Side-chain changes in a minibinder against a Campylobacter DNA alkylation repair enzyme

The target was a DNA alkylation repair enzyme from Campylobacter sputorum, possibly a single domain of it.

Target sequence: MNSFYDAKSEFEIRFYYVFFMKNFLNLNSLNEIFTKITQEKSDFYYVKMAISWLLCESYIIDKIKTEDFIHNKLEDKFIKSKAISKIKDSLRTR

Starting minibinder sequence: LRRLRRILRAFKKIKELFRGSPEVARNLSEAISALEKLIKAVAEGEPDEVLERLAEEVFEKSEKVFSDEGVKRVKDEVLREEF

Predicted structure:
């Protein structure tokens, strides 16, 4: 029962962040999504991966705001580590 | 389902704003239909394969919606109101 609902919750939450990233992420939306990320209570691995991907994209949009969020406001160590890694990989190919 | 329904409300609001633009309204109707199918599938406990296929359809229809320059200009306001 709980694992069934957990799987559907993971899907919905992951879908939300990927959808936001693909369709709503821009200079005007960064503060809104950063707030949503700090309010995120789920602990699903693939949700954290989706958030990390979103933060890499937001770094490309606004480096200063994204760095401030990652280093000063984001508390989740896994997401922080993954976002930094994805950003470094992105910069290596530039 | 709360997050998916917020997205659905955003689509419906955009459709109302663009009811005078047949192409935008048609693209929104397709995106709304795809999202309603996904919401129903999640609520009914459909298998992950079905959910992923329906999600792909939502992304495809949404891409058409958000490629319109008029929609791009209003999407931030809709985001603030619904998300």
């Amino acid at each position: 029962m709980n694992s069934f609902y957990d799987a559907k919750s993971e899907f919905e939450i992951r879908f939300y962040y990927v959808f936001f990233m693909k369709n709503f992420l821009n200079l005007n939306s960064l503060n809104e999504i950063f707030t949503k990320i700090t309010q995120e209570k789920s602990d699903f691995y693939y949700v954290k991966m989706a958030i990390s991907w979103l933060l890499c994209e937001s770094y490309i949009i606004d480096k200063i705001k994204t760095e401030d969020f990652i280093h000063n406001k984001l508390e989740d160590k896994f997401i922080k580590s993954k976002a930094i890694s994805k950003i470094k990989d992105s910069l290596r190919t530039r | 389902l709360r997050r998916l329904r917020r997205i659905l409300r955003a689509f419906k609001k955009i459709k109302e704003l663009f009811r005078g633009s047949p192409e935008v309204a048609r693209n929104l109707s397709e995106a709304i239909s795809a999202l309603e199918k996904l919401i129903k599938a999640v609520a009914e406990g459909e298998p992950d394969e079905v959910l992923e296929r329906l999600a792909e359809e939502v992304f495809e229809k949404s891409e058409k919606v958000f490629s319109d320059e008029g929609v791009k200009r209003v999407k931030d306001e809709v985001l603030r109101e619904e998300f």

All structures and binding changes described here are computational predictions, not experimental observations.

Round 1 tried L4K in the binder's first helix. L4 packed against the target's E12 and F15, and its backbone formed a hydrogen bond with E12. The design was predicted to bind worse, and the starting sequence remained the running best. No reliable binding arrangement emerged for the lysine variant. Although lysine might seem a natural partner for a glutamate, it probably could not replace leucine's compact, nonpolar surface against the F15 ring.

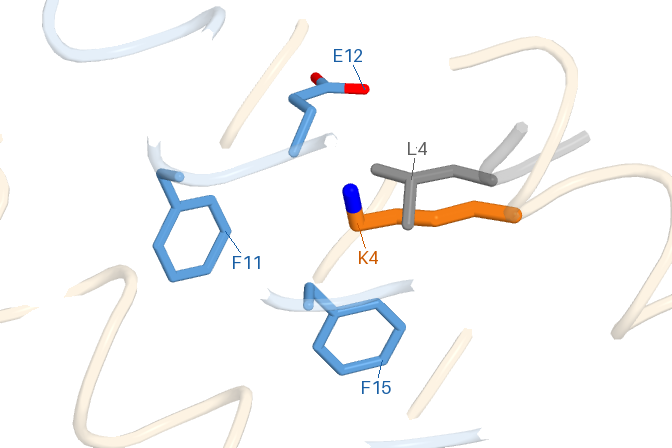
L4K beside the target's F11, E12 and F15, with the old side chain in gray, the new one in orange and target residues in blue. Dashes in these pictures mark polar contacts in a single prediction; the description keeps to bonds found in a majority of the models.

Round 2 made the change R3I. The binder's R3 lay against the target's E12, I13 and Y16, formed a salt bridge with E40, and hydrogen-bonded to E12 through its backbone. Predicted binding was essentially unchanged, and the change was not kept. Isoleucine preserved the packing, but the salt bridge disappeared, as did the backbone bonds from binder positions 2, 3 and 4 to E12. A new contact between the binder's F83 and the target's F19 may have helped offset those losses.

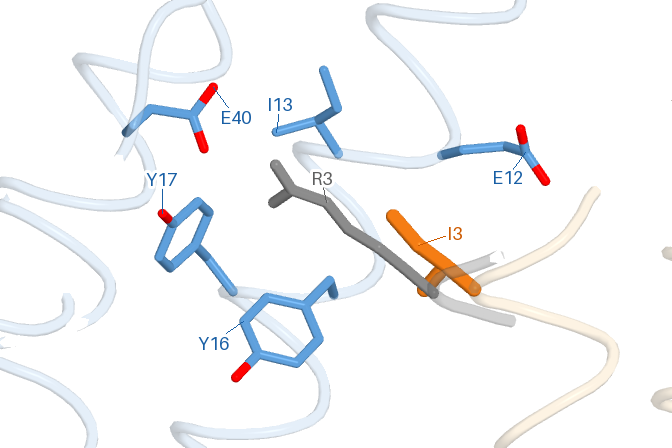
R3I with the target's E12, I13, Y16, Y17 and E40.

In round 3, A55I enlarged an alanine in the binder's third helix that touched the target's F11 and F15. The modelled interface deteriorated. I55 touched only F15, and although some contacts formed elsewhere, the binder's L38 and V42 both lost the target's F11. The branched side chain probably crowded a space that suited a methyl group and displaced its neighbours.

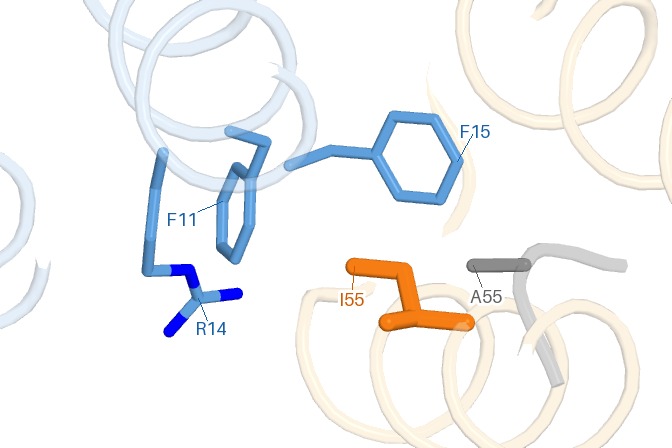
A55I with the target's F11, R14 and F15.

Round 4 tested E52N, also in the third helix. The binder's E52 packed against the target's F11 and formed a salt bridge with R14. There was no appreciable predicted gain or loss, so the running best stood. The shorter, neutral asparagine only grazed those residues, which suggested that the salt bridge contributed little. Charge pairs exposed to water often gain little over keeping each charge hydrated.

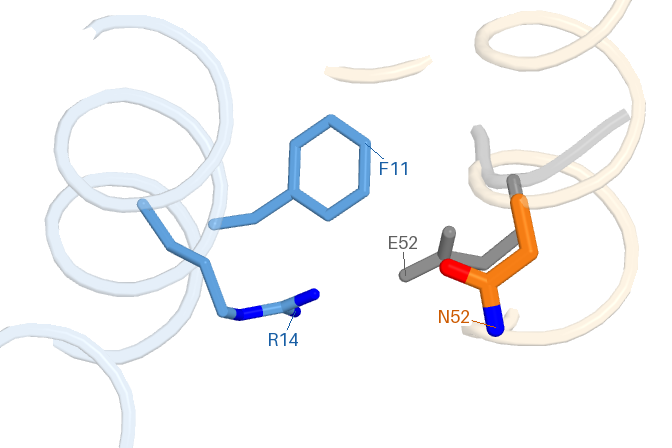
E52N with the target's F11 and R14.

Round 5 introduced E46L in the loop before the binder's third helix, where the backbone of E46 hydrogen-bonded to the target's K8. The design was predicted to bind about as well as before and was set aside. Leucine kept the same bond. Because that bond came from the main chain, the identity of the side chain probably mattered little.

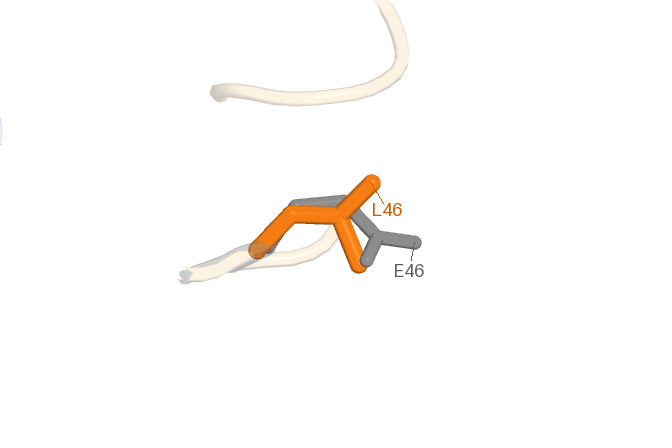
E46L, with no target residue close enough to be drawn.

Round 6 tried L51Q in the binder's third helix, replacing a leucine that packed against the target's K8 and F11. The modelled interface improved greatly, and this design became the running best. Q51 stayed against the target's F11 but no longer packed on K8. Farther away, the binder's I7 reached the target's F20, and the binder's F66 and L79 reached F19. In exchange, the binder's A55 lost the target's F11, and the binder's F66 and K75 lost F24.

Glutamine can rest its methylene groups against a ring while offering a polar tip to water, which may suit a site beside a lysine. The distant changes suggested that the whole binder had settled differently, although the contacts did not show why the predicted gain was so large. L51Q was carried into every later round.

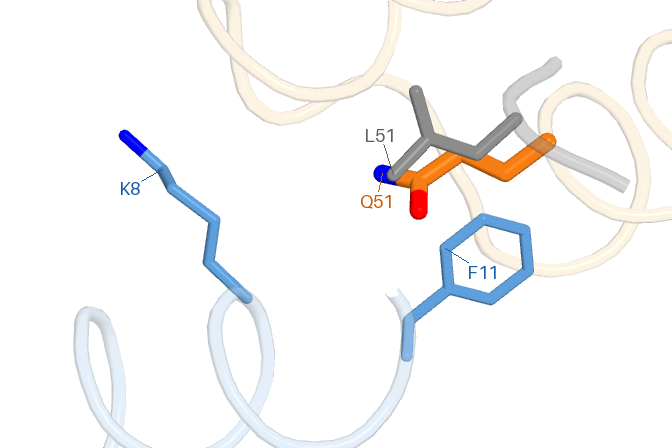
L51Q with the target's K8 and F11.

Round 7 made the change E82M in the binder's fourth helix, where the glutamate only brushed the target's F20. The result was a large predicted loss. M82 packed against the target's F19 and F24, but the binder's I7 lost F20, its F66 and L79 lost F19, and its F66 and K75 returned to F24. The methionine seems to have competed for surface that other residues already covered, undoing much of the rearrangement seen with L51Q.

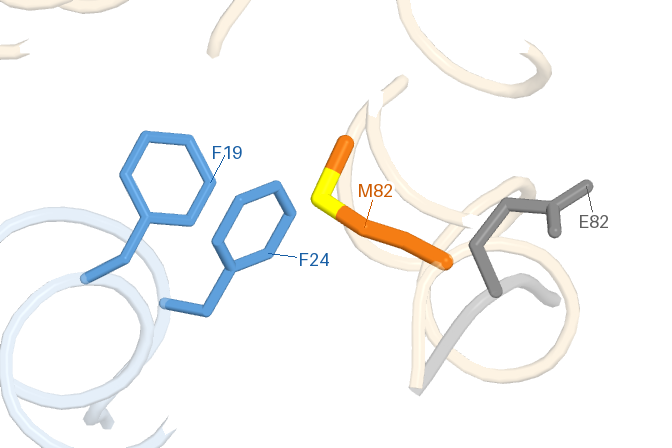
E82M with the target's F19 and F24.

Round 8 tested L79K in the same helix. In the running best, the binder's L79 nestled among the target's F19, F20, N23 and F24. The variant was predicted to bind far worse. It could not be placed on the target with confidence, so its contacts could not be interpreted. A likely cause was the cost of taking a charged amino group out of water and surrounding it with phenylalanine rings.

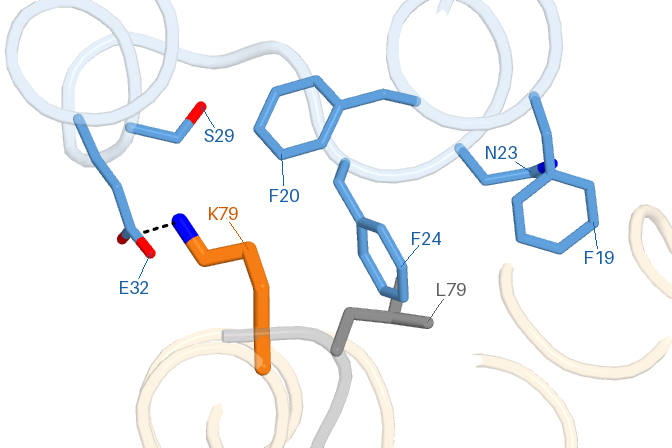
L79K with the target's F19, F20, N23, F24, S29 and E32.

In round 9, L79M replaced the same leucine, with its contacts to the target's F19, F20, N23 and F24, by a flexible, unbranched side chain. The modelled interface deteriorated sharply. M79 kept F20 and F24 but reached toward the target's S29 and E32 in place of F19 and N23. The binder's I7 also lost F20, and its F66 lost F19. Being nonpolar was apparently not enough at this site.

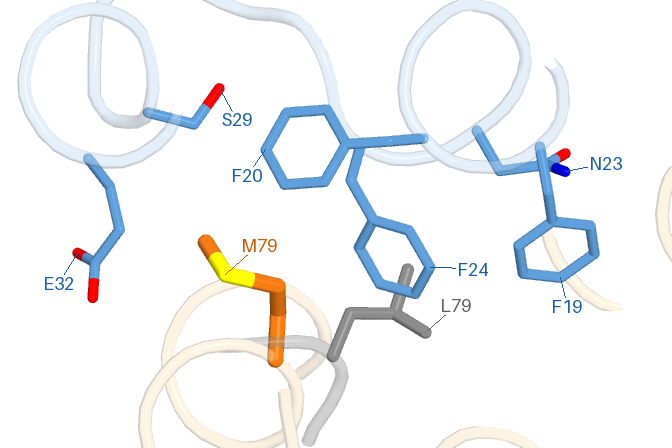
L79M with the target's F19, F20, N23, F24, S29 and E32.

Round 10 tried L79I, exchanging the leucine in that mostly aromatic patch for its isomer. A large predicted loss followed. I79 touched only the target's F24, while the binder's I7 lost F20 and its R80 lost F24. Isoleucine branches closer to the backbone than leucine does, so it puts the same atoms in different places. Together, the lysine, methionine and isoleucine results suggested that the site needed leucine's shape as well as its hydrophobicity.

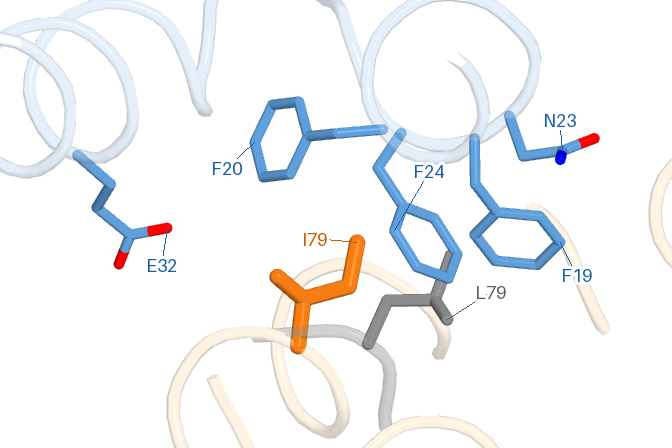
L79I with the target's F19, F20, N23, F24 and E32.

Round 11 introduced F59V in the binder's third helix. The ring of F59 spanned the target's F15, V18, F19 and K22. This design was predicted to bind much worse, and it yielded no trustworthy model of the complex. Valine is nonpolar but far smaller, and it probably left a gap in the middle of the interface where the ring had joined successive turns of the target's helix.

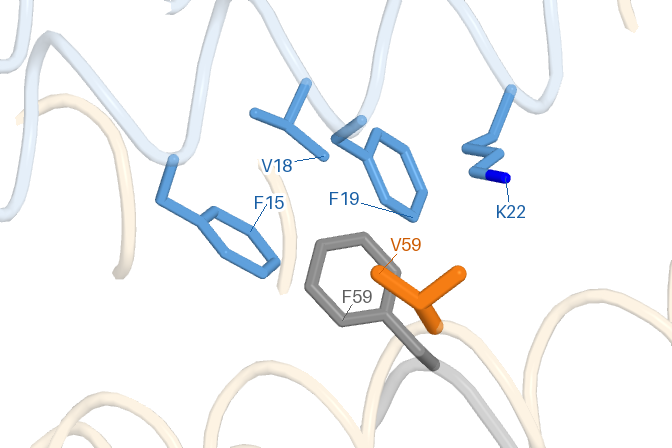
F59V with the target's F15, V18, F19 and K22.

Round 12 returned to the binder's first helix with L4Y, replacing the leucine that packed against the target's E12 and F15 and bonded to E12 through its backbone. The predicted loss was large, and the position of the binder was again uncertain. Tyrosine could in principle pack against a phenylalanine, but its rigid ring and hydroxyl may not have fitted here. With the earlier lysine result, this pointed to a preference for a moderately sized, nonpolar side chain.

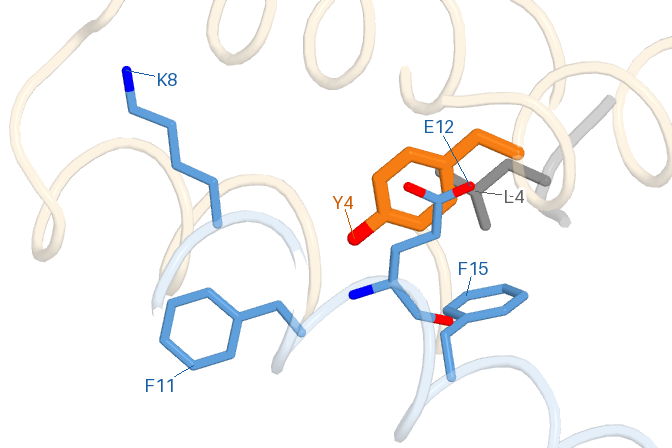
L4Y with the target's K8, F11, E12 and F15.

Round 13 tested D76L in the binder's fourth helix. D76 touched the target's F24 and hydrogen-bonded to N26, in the loop that follows it. The variant was predicted to bind far worse, with no dependable placement on the target. Leucine's side chain cannot accept a hydrogen bond, and it would have presented a nonpolar surface to an asparagine-containing loop. The aspartate may have helped hold this edge of the interface in register.

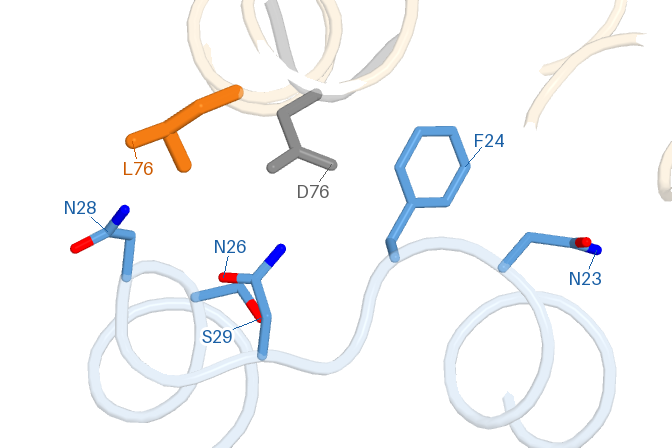
D76L with the target's N23, F24, N26, N28 and S29.

Round 14 made the change F83M at the binder's C-terminus. F83 packed against the target's Y16, F20, F24, I33 and K36, and its backbone hydrogen-bonded to Y16 and K36. The modelled interface deteriorated markedly. M83 kept the backbone bonds and touched Y16, F19 and F20, but no longer packed on F24, I33 or K36. The binder's L79 also lost F19 and F20, and its I7 lost F20. A broad, flat ring seemed necessary to fill this space between target helices.

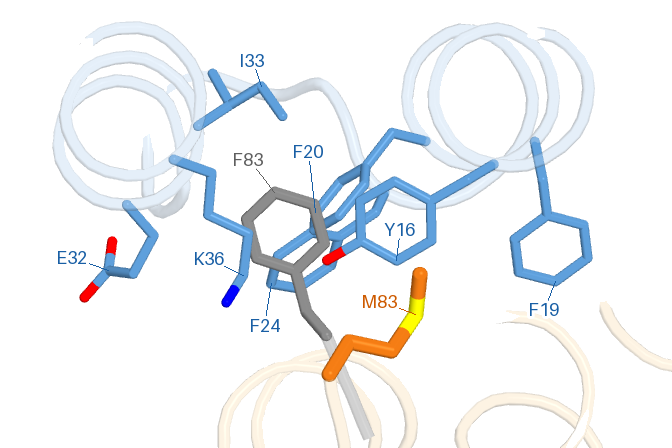
F83M with the target's Y16, F19, F20, F24, E32, I33 and K36.

Round 15 tried R3I again, now alongside L51Q. The binder's R3 still packed against the target's E12, I13 and Y16, with its backbone bonded to E12 and its charge paired with E40. This time the design was predicted to bind much worse. I3 kept the packing and the backbone bond but lacked the salt bridge. The binder's I7 lost the target's F20, and its L79 lost F19 and F20. The arrangement reached with L51Q may have relied on the arginine more than the starting one did. A change that looked neutral in one sequence was therefore not safe in another.

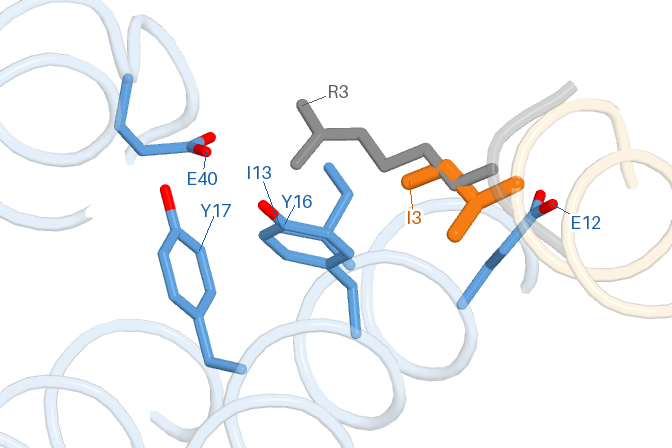
R3I in the L51Q design, with the target's E12, I13, Y16, Y17 and E40.

In round 16, E52S shortened the binder glutamate that packed against the target's F11 and paired with R14. The modelled interface held steady, and the change was not adopted. Serine made only a glancing contact with the target's F11, and no contacts shifted elsewhere. As with asparagine earlier, the salt bridge appeared dispensable.

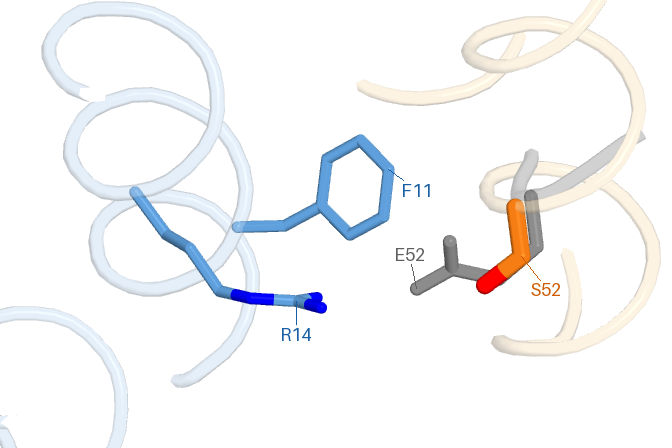
E52S with the target's F11 and R14.

Round 17 introduced S62I in the binder's third helix, where the serine made only marginal contact with the target's F19. The outcome was a large predicted loss. I62 did pack against F19, but the binder's F66 lost its contact with that ring. The added bulk may have pushed F66 away, and a branch next to the backbone may have sat poorly in the helix. That exchange alone did not fully explain the size of the loss.

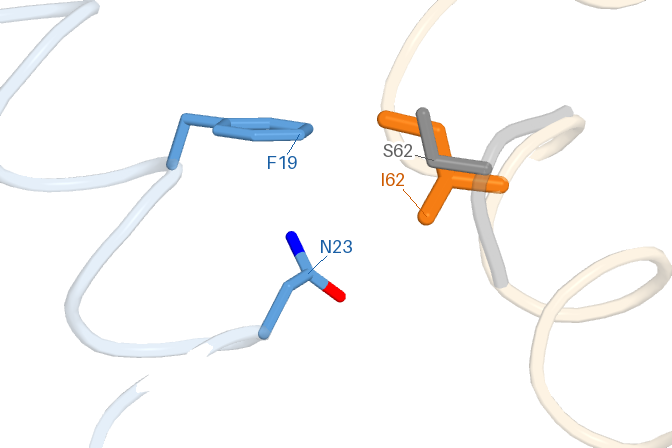
S62I with the target's F19 and N23.

Round 18 tested L1M at the binder's N-terminus, where L1 hydrogen-bonded to the target's E12 through its backbone. The design was predicted to bind better and became the running best. M1 lost that bond and lay only loosely against E12, while binder positions 2 to 4 kept their backbone bonds to it. A flexible methionine may have let the end of the chain settle more easily, but the contacts offered no clear explanation.

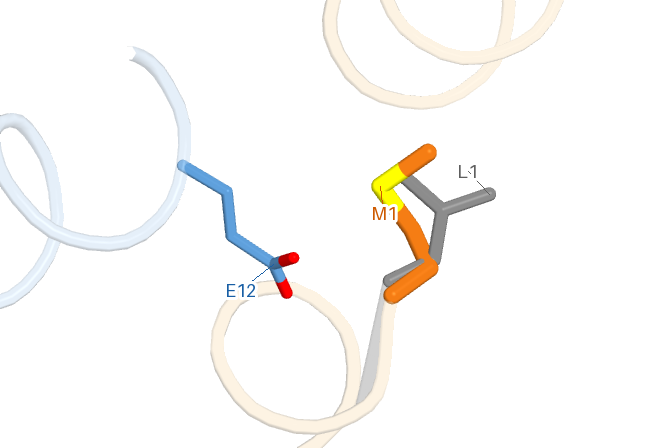
L1M with the target's E12.

The best design overall carried L1M/L51Q. It was predicted to bind far better than the starting design, and its interface was modelled with confidence.

Final minibinder sequence: MRRLRRILRAFKKIKELFRGSPEVARNLSEAISALEKLIKAVAEGEPDEVQERLAEEVFEKSEKVFSDEGVKRVKDEVLREEF

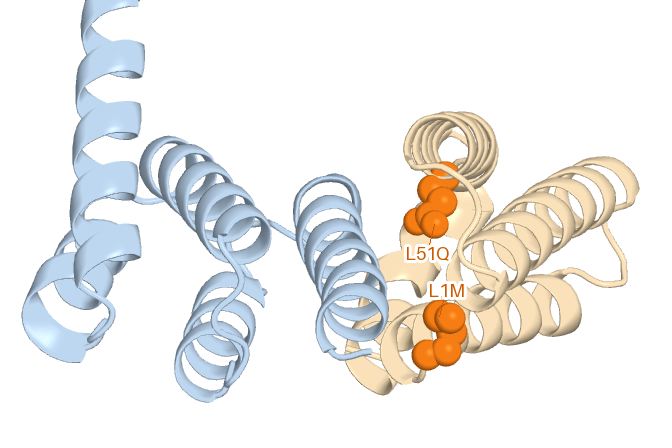
The whole final complex, with the target in pale blue, the binder in pale orange and the side chains that differ from the start as orange spheres.

The predictions favored a binder that closely fitted the target's aromatic strip of F11, F15, Y16, F19, F20 and F24. On the binder, this meant leucine at 4 against F15, phenylalanine at 59 across F15 and F19, leucine at 79 beside F20 and F24, and phenylalanine at 83 reaching I33 and K36. Even nonpolar substitutes were disfavored at these positions. The binder's I7, F11, L38, V42, V58 and F66 completed the modelled packing but were never varied. I7 touched the target's F20 in the best design and had lost that contact in several designs predicted to bind worse.

At the edges, the predictions favored glutamine at binder position 51 beside the target's F11, arginine at 3 paired with E40, and aspartate at 76 bonded to N26. Methionine was preferred to leucine at position 1, for unclear reasons, while positions 46 and 52 tolerated the changes tried. The things to avoid, according to the predictions, were lysine in place of the packed leucines, extra bulk at the small residues A55 and S62, and methionine in place of E82. Those last changes each put a hydrophobic side chain against a target ring, yet each was accompanied by lost packing elsewhere and a predicted loss in binding.